# Nanobody substitutions against ribosomal protein uL18

The target was the bacterial large ribosomal subunit protein uL18.

Target sequence: MVEVAKKTKRESWLGRKNRVRKKARGDQEKPRLAVYRSGKHIYAQIIDDIAGTTVTAASSREKEFLSSAGDSKGSDKDGAGKVGTLLGERAKAKGVERVVFDRNGFLYHGRVKALADAVREEGVKF

Starting nanobody, numbered sequentially: EVQLLESGGGEVQPGGSLRLSCAASGFTFSSYHMSWYRQAPGKQREWVSTIFTVGITLYAESVKGRFTISRDNAKNTLYLQMSSLRAEDTAVYYCAARRRGSIRGSALSPSAYDYWGQGTLVTVKP

The two are predicted to dock like this:
Amino acid sequence: MVEVAKKTKRESWLGRKNRVRKKARGDQEKPRLAVYRSGKHIYAQIIDDIAGTTVTAASSREKEFLSSAGDSKGSDKDGAGKVGTLLGERAKAKGVERVVFDRNGFLYHGRVKALADAVREEGVKF
Amino acid sequence: EVQLLESGGGEVQPGGSLRLSCAASGFTFSSYHMSWYRQAPGKQREWVSTIFTVGITLYAESVKGRFTISRDNAKNTLYLQMSSLRAEDTAVYYCAARRRGSIRGSALSPSAYDYWGQGTLVTVKP
Repeated sequence: MVEVAKKTKRESWLGRKNRVRKKARGDQEKPRLAVYRSGKHIYAQIIDDIAGTTVTAASSREKEFLSSAGDSKGSDKDGAGKVGTLLGERAKAKGVERVVFDRNGFLYHGRVKALADAVREEGVKF
Repeated sequence: EVQLLESGGGEVQPGGSLRLSCAASGFTFSSYHMSWYRQAPGKQREWVSTIFTVGITLYAESVKGRFTISRDNAKNTLYLQMSSLRAEDTAVYYCAARRRGSIRGSALSPSAYDYWGQGTLVTVKP
């Protein structure tokens, strides 16, 4: 039985994700902005890798998004932008001024870019 | 000249409802996050609710489920629908605006806001 003949999308994504984690690390002063997306949803966390804690997070599955996003969904750029706005506001409320964004192994376009741009619009540097 | 003019305050029995309005002029309303704050006699001004430029809404725990914030960008007007009013909701209610991306520090701090209205009094009788 052939265990792996070619990589799936998930296996390729895991390879890219692992490489980014090895290079991008966040601390209390400059925590890490980590983004995860599926076909239907987008998620983001701000993480202090030294403390091992999540400073704050936002997603298209949480009640604040679902109750007020209107026609926007986690599957589209408008929804990703709304998640980014929510995350940026929460980050600023926690005193986060800047982040390290995972660059290696992530495709910086589409929903990921829309989320990141909205976080920047709220005044978070990266 | 910037103006934020609140209206709709008044006296109401416990369990009653009121709708507050805030008419805005002198700035690009659609570029501002809008909030309601309130101040009871002898207390500090406290955050009630925020509606972002992108329509996402947030509420203080004390009003969640009872108050609904909304905005009409075509009319440059912010609203607060209040229901199930209680004696502890008695306060002067203030409309506040802050430009998207202008915050340094806590987004819930009154000092984060560029413009304020003069307030409208809501009295919930004992």

All structures and binding outcomes here were predicted by computation, not measured.

## Gly105Trp

Gly105Trp, in the binder's CDR3 loop, was predicted to diminish binding. Glycine had only grazed target Lys92 and Ala93, and tryptophan did no more. The large ring may have cost backbone freedom without adding useful contact.

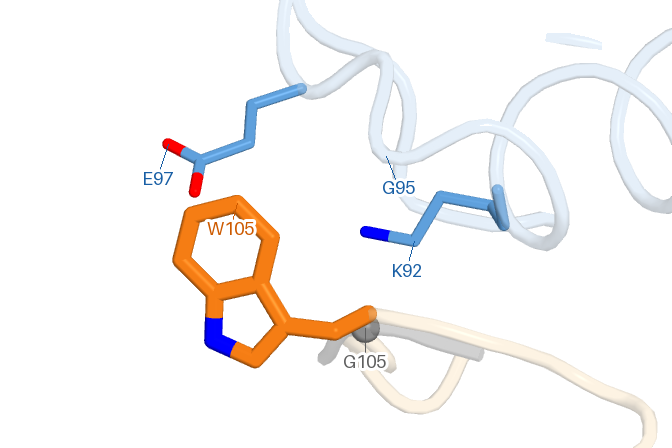
Gly105Trp, with the old residue gray, the new one orange, and target Lys92, Gly95 and Glu97 blue. These views use one predicted model apiece and draw its polar contacts as dashes; the text counts only contacts that most of the models share.

## Leu108Lys

With Leu108Lys in CDR3, predicted binding was much stronger, and this candidate became the working design. Neither residue touched the target steadily, so the effect was probably indirect, perhaps because lysine suits solvent exposure better.

Elsewhere, binder Ser102 gained a backbone hydrogen bond to target Lys92, and binder Ile103 settled against target Gly123. On the other hand, binder Phe52 lost contact with target Leu86, and binder Arg98 came near the like-charged target Lys92.

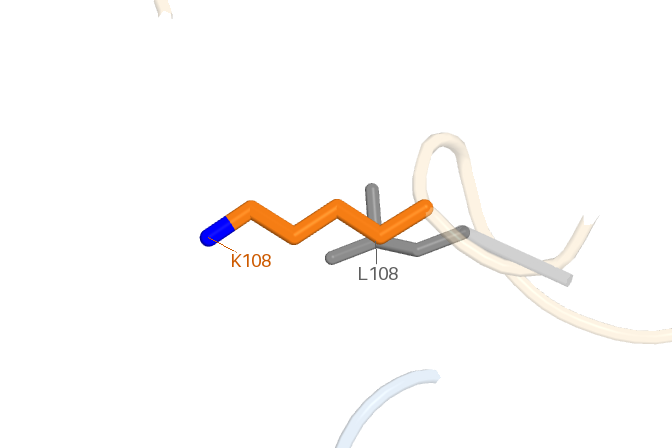
Leu108Lys, with no target residue close enough to draw.

## Phe52Ile and Gly101His

Pairing Phe52Ile in CDR2 with Gly101His in CDR3 gave a far poorer predicted binder. Phe52 had rested against target Thr85 and Glu89, while Gly101 had skimmed target Glu121, Glu122 and Gly123. The candidate could not be placed reliably on the target. Either losing the flat ring or crowding the glycine site could have been responsible.

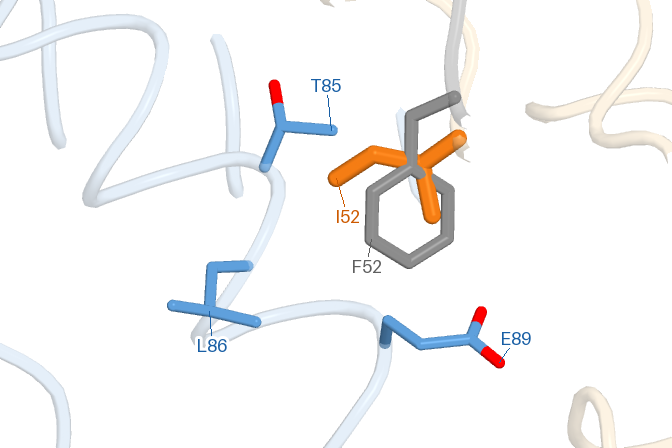
Phe52Ile with target Thr85, Leu86 and Glu89.

## His33Gly and Ser106Asn

The calculation strongly disfavored His33Gly in CDR1 combined with Ser106Asn in CDR3. His33 had hydrogen-bonded to target Glu122, and Ser106 had sat against target Ala93. Glycine has no side chain to offer such a bond, and asparagine needs more room than serine, but no dependable complex emerged to test either explanation.

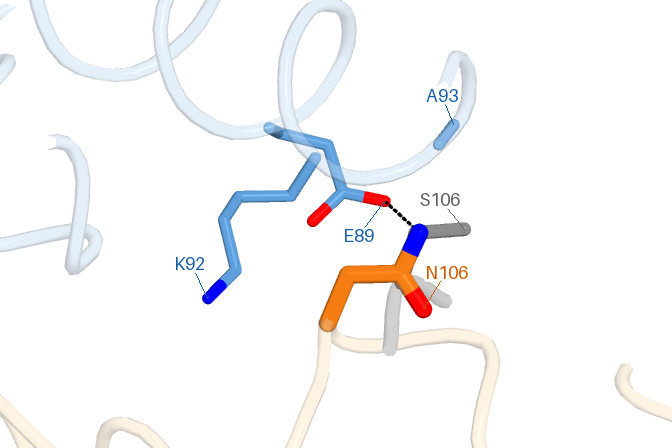
Ser106Asn with target Glu89, Lys92 and Ala93.

## Ile56Tyr and Arg98Tyr

The modelled interaction got much weaker with Ile56Tyr in CDR2 and Arg98Tyr in CDR3. Ile56 had nestled among target Phe65, Ala69, Lys82 and Leu86, and Arg98 had formed a salt bridge with target Glu89. The pair added bulk at a largely nonpolar patch and removed a charge. The resulting arrangement was uncertain, and the two effects could not be separated.

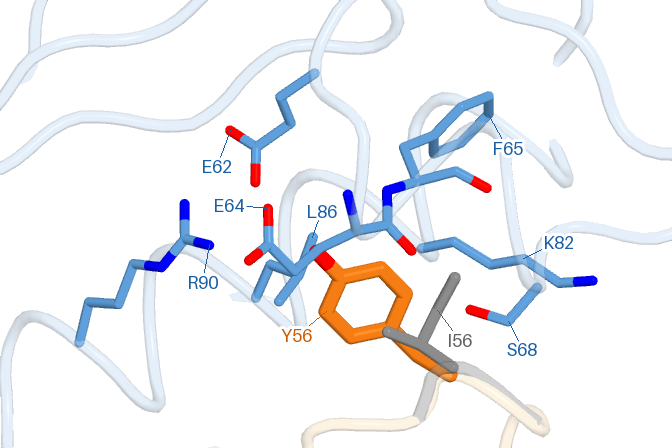
Ile56Tyr laid onto the working design's pose, near target Phe65, Ser68, Lys82 and Leu86.

## Leu58Glu

Leu58Glu in CDR2 was predicted to diminish binding sharply. Leucine had lain against target Glu64, whereas the candidate found no convincing placement. Putting two carboxylates together would plausibly cause repulsion, although the loss of nonpolar surface might have been enough.

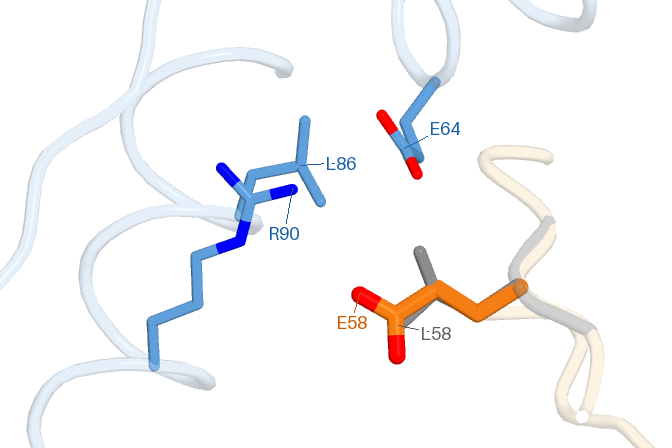
Leu58Glu laid onto the working design's pose, near target Glu64, Leu86 and Arg90.

## Ile56Phe and Arg98Lys

Predicted binding was much weaker with Ile56Phe and Arg98Lys. Phenylalanine still reached target Phe65 and Leu86 but exchanged Ala69 and Lys82 for Glu64 and Ser68. Lysine, shorter than arginine, lost the salt bridge to target Glu89.

Binder Val54 also lost its packing against target Lys82 and Thr85, as did binder Thr57 against target Ser68. Substitutions that preserve chemical class can thus still disturb an interface.

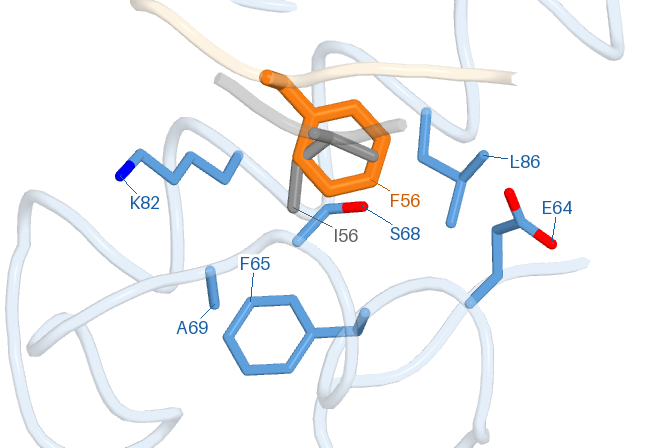
Ile56Phe with target Glu64, Phe65, Ser68, Ala69, Lys82 and Leu86.

## Gly101Asn

Gly101Asn made a poorer predicted binder. Like glycine, asparagine only brushed target Glu121, Glu122 and Gly123. Binder Phe52 regained target Leu86, and binder Arg100 added a backbone hydrogen bond to target Lys92, so the contacts did not explain the decline.

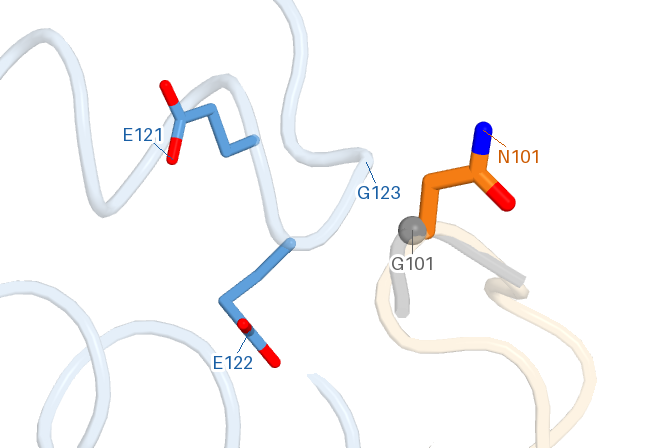
Gly101Asn with target Glu121, Glu122 and Gly123.

## Ser106Gly

Ser106Gly was heavily disfavored by the calculation. Serine's contact with target Ala93 gave way to a glancing approach to Glu89. Binder Arg100 lost a hydrogen bond to target Thr85, although binder Phe52 recovered target Leu86. The small serine side chain may have helped seat CDR3, which glycine would leave more flexible.

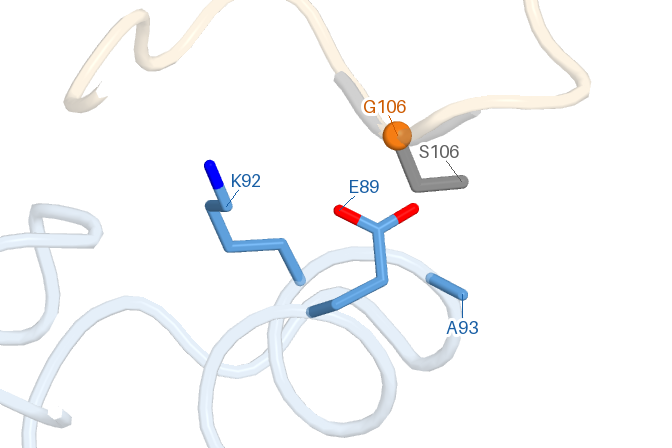
Ser106Gly with target Glu89, Lys92 and Ala93.

## Gly105Asp and Ser106Thr

Together, Gly105Asp and Ser106Thr weakened the modelled interaction. Aspartate, like glycine, stayed at the fringe of target Lys92, forming no salt bridge despite the opposite charge. Threonine kept serine's contact with target Ala93 and added Lys92. That gain left the outcome unexplained, though losing glycine's flexibility may have contributed.

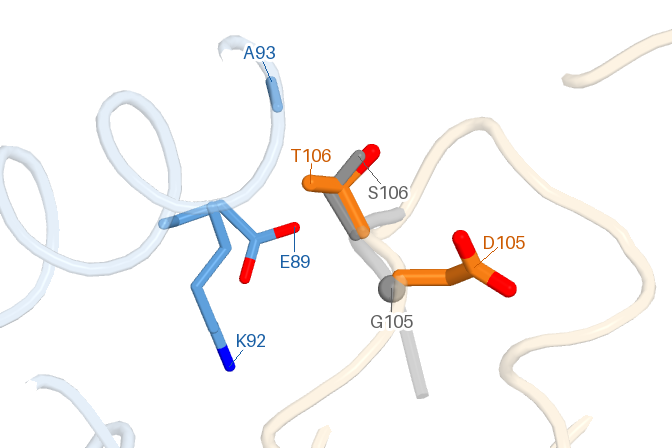
Ser106Thr and Gly105Asp with target Glu89, Lys92 and Ala93.

## Ser106Lys

Predicted binding was weaker with Ser106Lys. Where serine had fitted against target Ala93, lysine made only faint contact with Lys92 and Ala93, suggesting that a long, positive side chain fitted poorly.

Binder Ser102 lost its hydrogen bond to target Lys92, and binder Ile103 left target Gly123. Apparent benefits did not compensate: binder Arg98 moved away from target Lys92, binder Phe52 met target Leu86, and binder Val54 gained a backbone hydrogen bond to target Lys82.

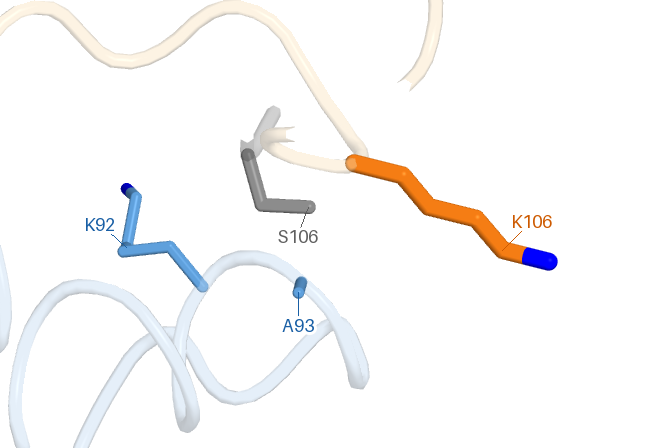
Ser106Lys with target Lys92 and Ala93, the old binder laid onto the new pose.

## Ile56Val

Ile56Val produced a far poorer predicted binder. Valine, just one carbon smaller, retained target Lys82 and Leu86 but no longer reached Phe65 or Ala69. Binder Thr57 lost its packing against target Ser68, and binder Arg100 lost its hydrogen bond to target Thr85 and salt bridge to target Glu122. Filling this patch appeared to steady both CDR2 and CDR3.

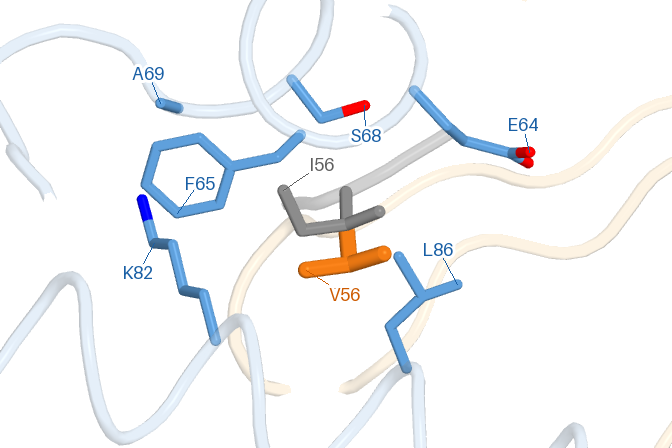
Ile56Val with target Phe65, Ala69, Lys82 and Leu86.

## Phe52Trp and Ser106Asp

Phe52Trp with Ser106Asp was predicted to diminish binding greatly. The original residues had met one target helix, Phe52 at its Thr85 and Glu89, and Ser106 at its Ala93. No trustworthy complex was obtained. The larger ring might have crowded that helix, or target Glu89 might have repelled the aspartate.

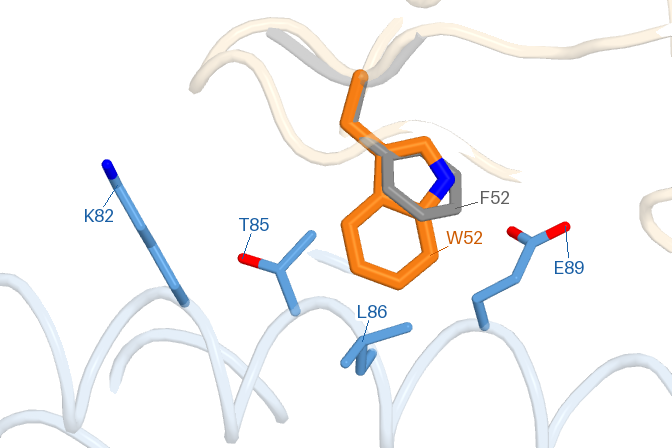
Phe52Trp laid onto the working design's pose, near target Lys82, Thr85, Leu86 and Glu89.

## Leu58Asn

The modelled interaction became much weaker with Leu58Asn. Without the leucine that had leaned on target Glu64, the binder's position was again unresolved. Because neutral asparagine fared poorly just as glutamate had, lost nonpolar packing was a likelier common cause than charge repulsion.

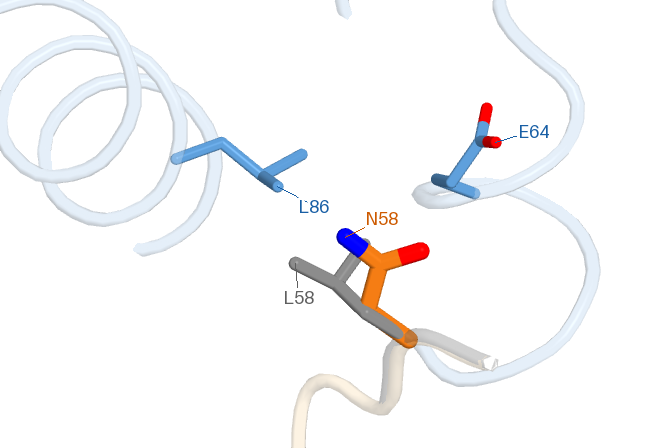
Leu58Asn laid onto the working design's pose, near target Glu64 and Leu86.

## Arg98Tyr and Arg100Lys

Arg98Tyr and Arg100Lys were together predicted to boost binding, and this candidate became the working design. Tyr98 replaced the salt bridge to target Glu89 with a hydrogen bond and close packing, removing a positive charge near target Lys92. Lys100 kept the salt bridge to target Glu121 but gave up arginine's links to Thr85 and Glu122. Binder Val54 gained a backbone hydrogen bond to target Lys82.

Reduced repulsion may have helped, but neither substitution was tested alone. Tyrosine's acceptance here suggested that Ile56Tyr had been the main liability in the earlier pairing.

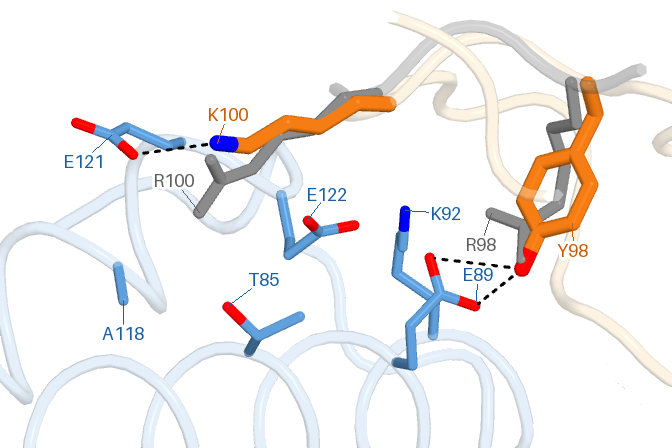
Arg98Tyr and Arg100Lys with target Thr85, Glu89, Lys92, Glu121 and Glu122.

## Phe52Glu and Gly105Glu

Against the new working design, Phe52Glu with Gly105Glu was strongly disfavored by the calculation. Phe52 had covered target Thr85 and Glu89, and Gly105 had lightly met target Lys92. The new contacts could not be assigned reliably, but exchanging a ring for an acid beside target Glu89 would plausibly sacrifice packing and add repulsion.

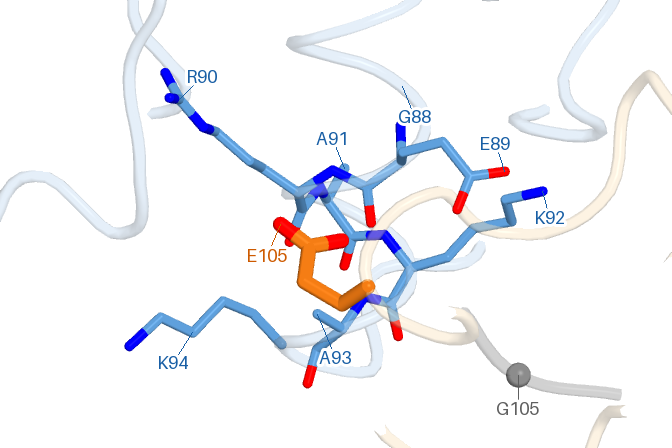
Gly105Glu laid onto the working design's pose, near target Glu89, Lys92 and Ala93.

## His33Glu and Val54Leu

Predicted binding was far weaker with His33Glu and Val54Leu. His33 had hydrogen-bonded to target Glu122, and Val54 had fitted against target Lys82 and Thr85. The candidate had no well-defined binding position. Glutamate may have repelled target Glu122, or leucine may have been too long for valine's site.

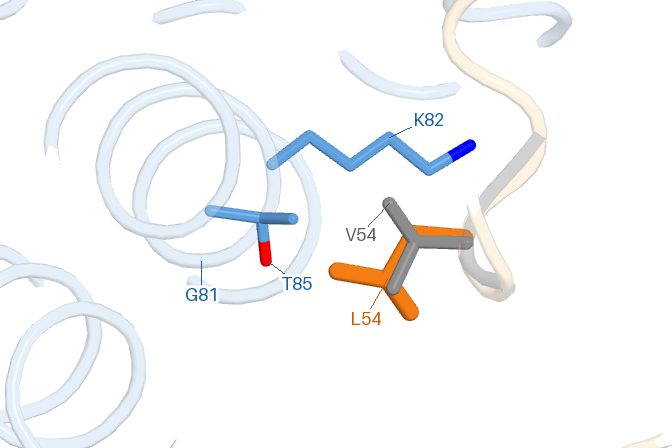
Val54Leu laid onto the working design's pose, near target Gly81, Lys82 and Thr85.

## The resulting design

The best candidate carried Arg98Tyr, Arg100Lys and Leu108Lys. It was a far better predicted binder than the starting nanobody, and its interface was modelled with confidence.

Final sequence: EVQLLESGGGEVQPGGSLRLSCAASGFTFSSYHMSWYRQAPGKQREWVSTIFTVGITLYAESVKGRFTISRDNAKNTLYLQMSSLRAEDTAVYYCAAYRKGSIRGSAKSPSAYDYWGQGTLVTVKP

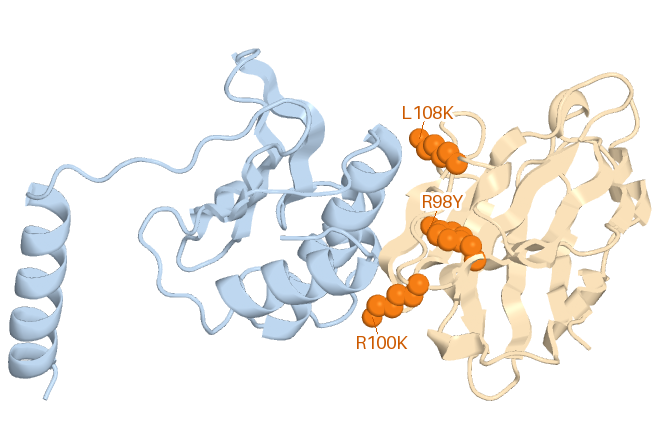
The whole final complex, with the target pale blue, the binder pale orange and the side chains that differ from the start as orange spheres.

## What uL18 wants from a binder

In CDR2, the predictions favored nonpolar side chains of closely matched size. Binder Phe52 and Val54 covered the target helix at Lys82, Thr85 and Glu89. Binder Ile56 reached target Phe65, Ala69 and Lys82, and binder Leu58 met target Glu64 and Leu86. Evidence was clearest for Ile56 and Leu58, where single substitutions greatly weakened predicted binding.

Around that core, the favored design gave the target's acids polar or positive partners: binder His33 for Glu122, Tyr98 for Glu89, Lys100 for Glu121 and framework Lys64 for Glu64. In CDR3, the calculation also preferred glycine at 101 and 105, a small serine at 106, and lysine over leucine at 108, outside the interface.

The predictions argued against shortening binder Ile56, making Leu58 polar, enlarging Gly101 or Gly105, and replacing Ser106 with glycine or lysine. Aromatics at 56 and replacements of His33, Phe52 or Val54 were also disfavored, but they appeared only in pairs, so their individual costs remained uncertain.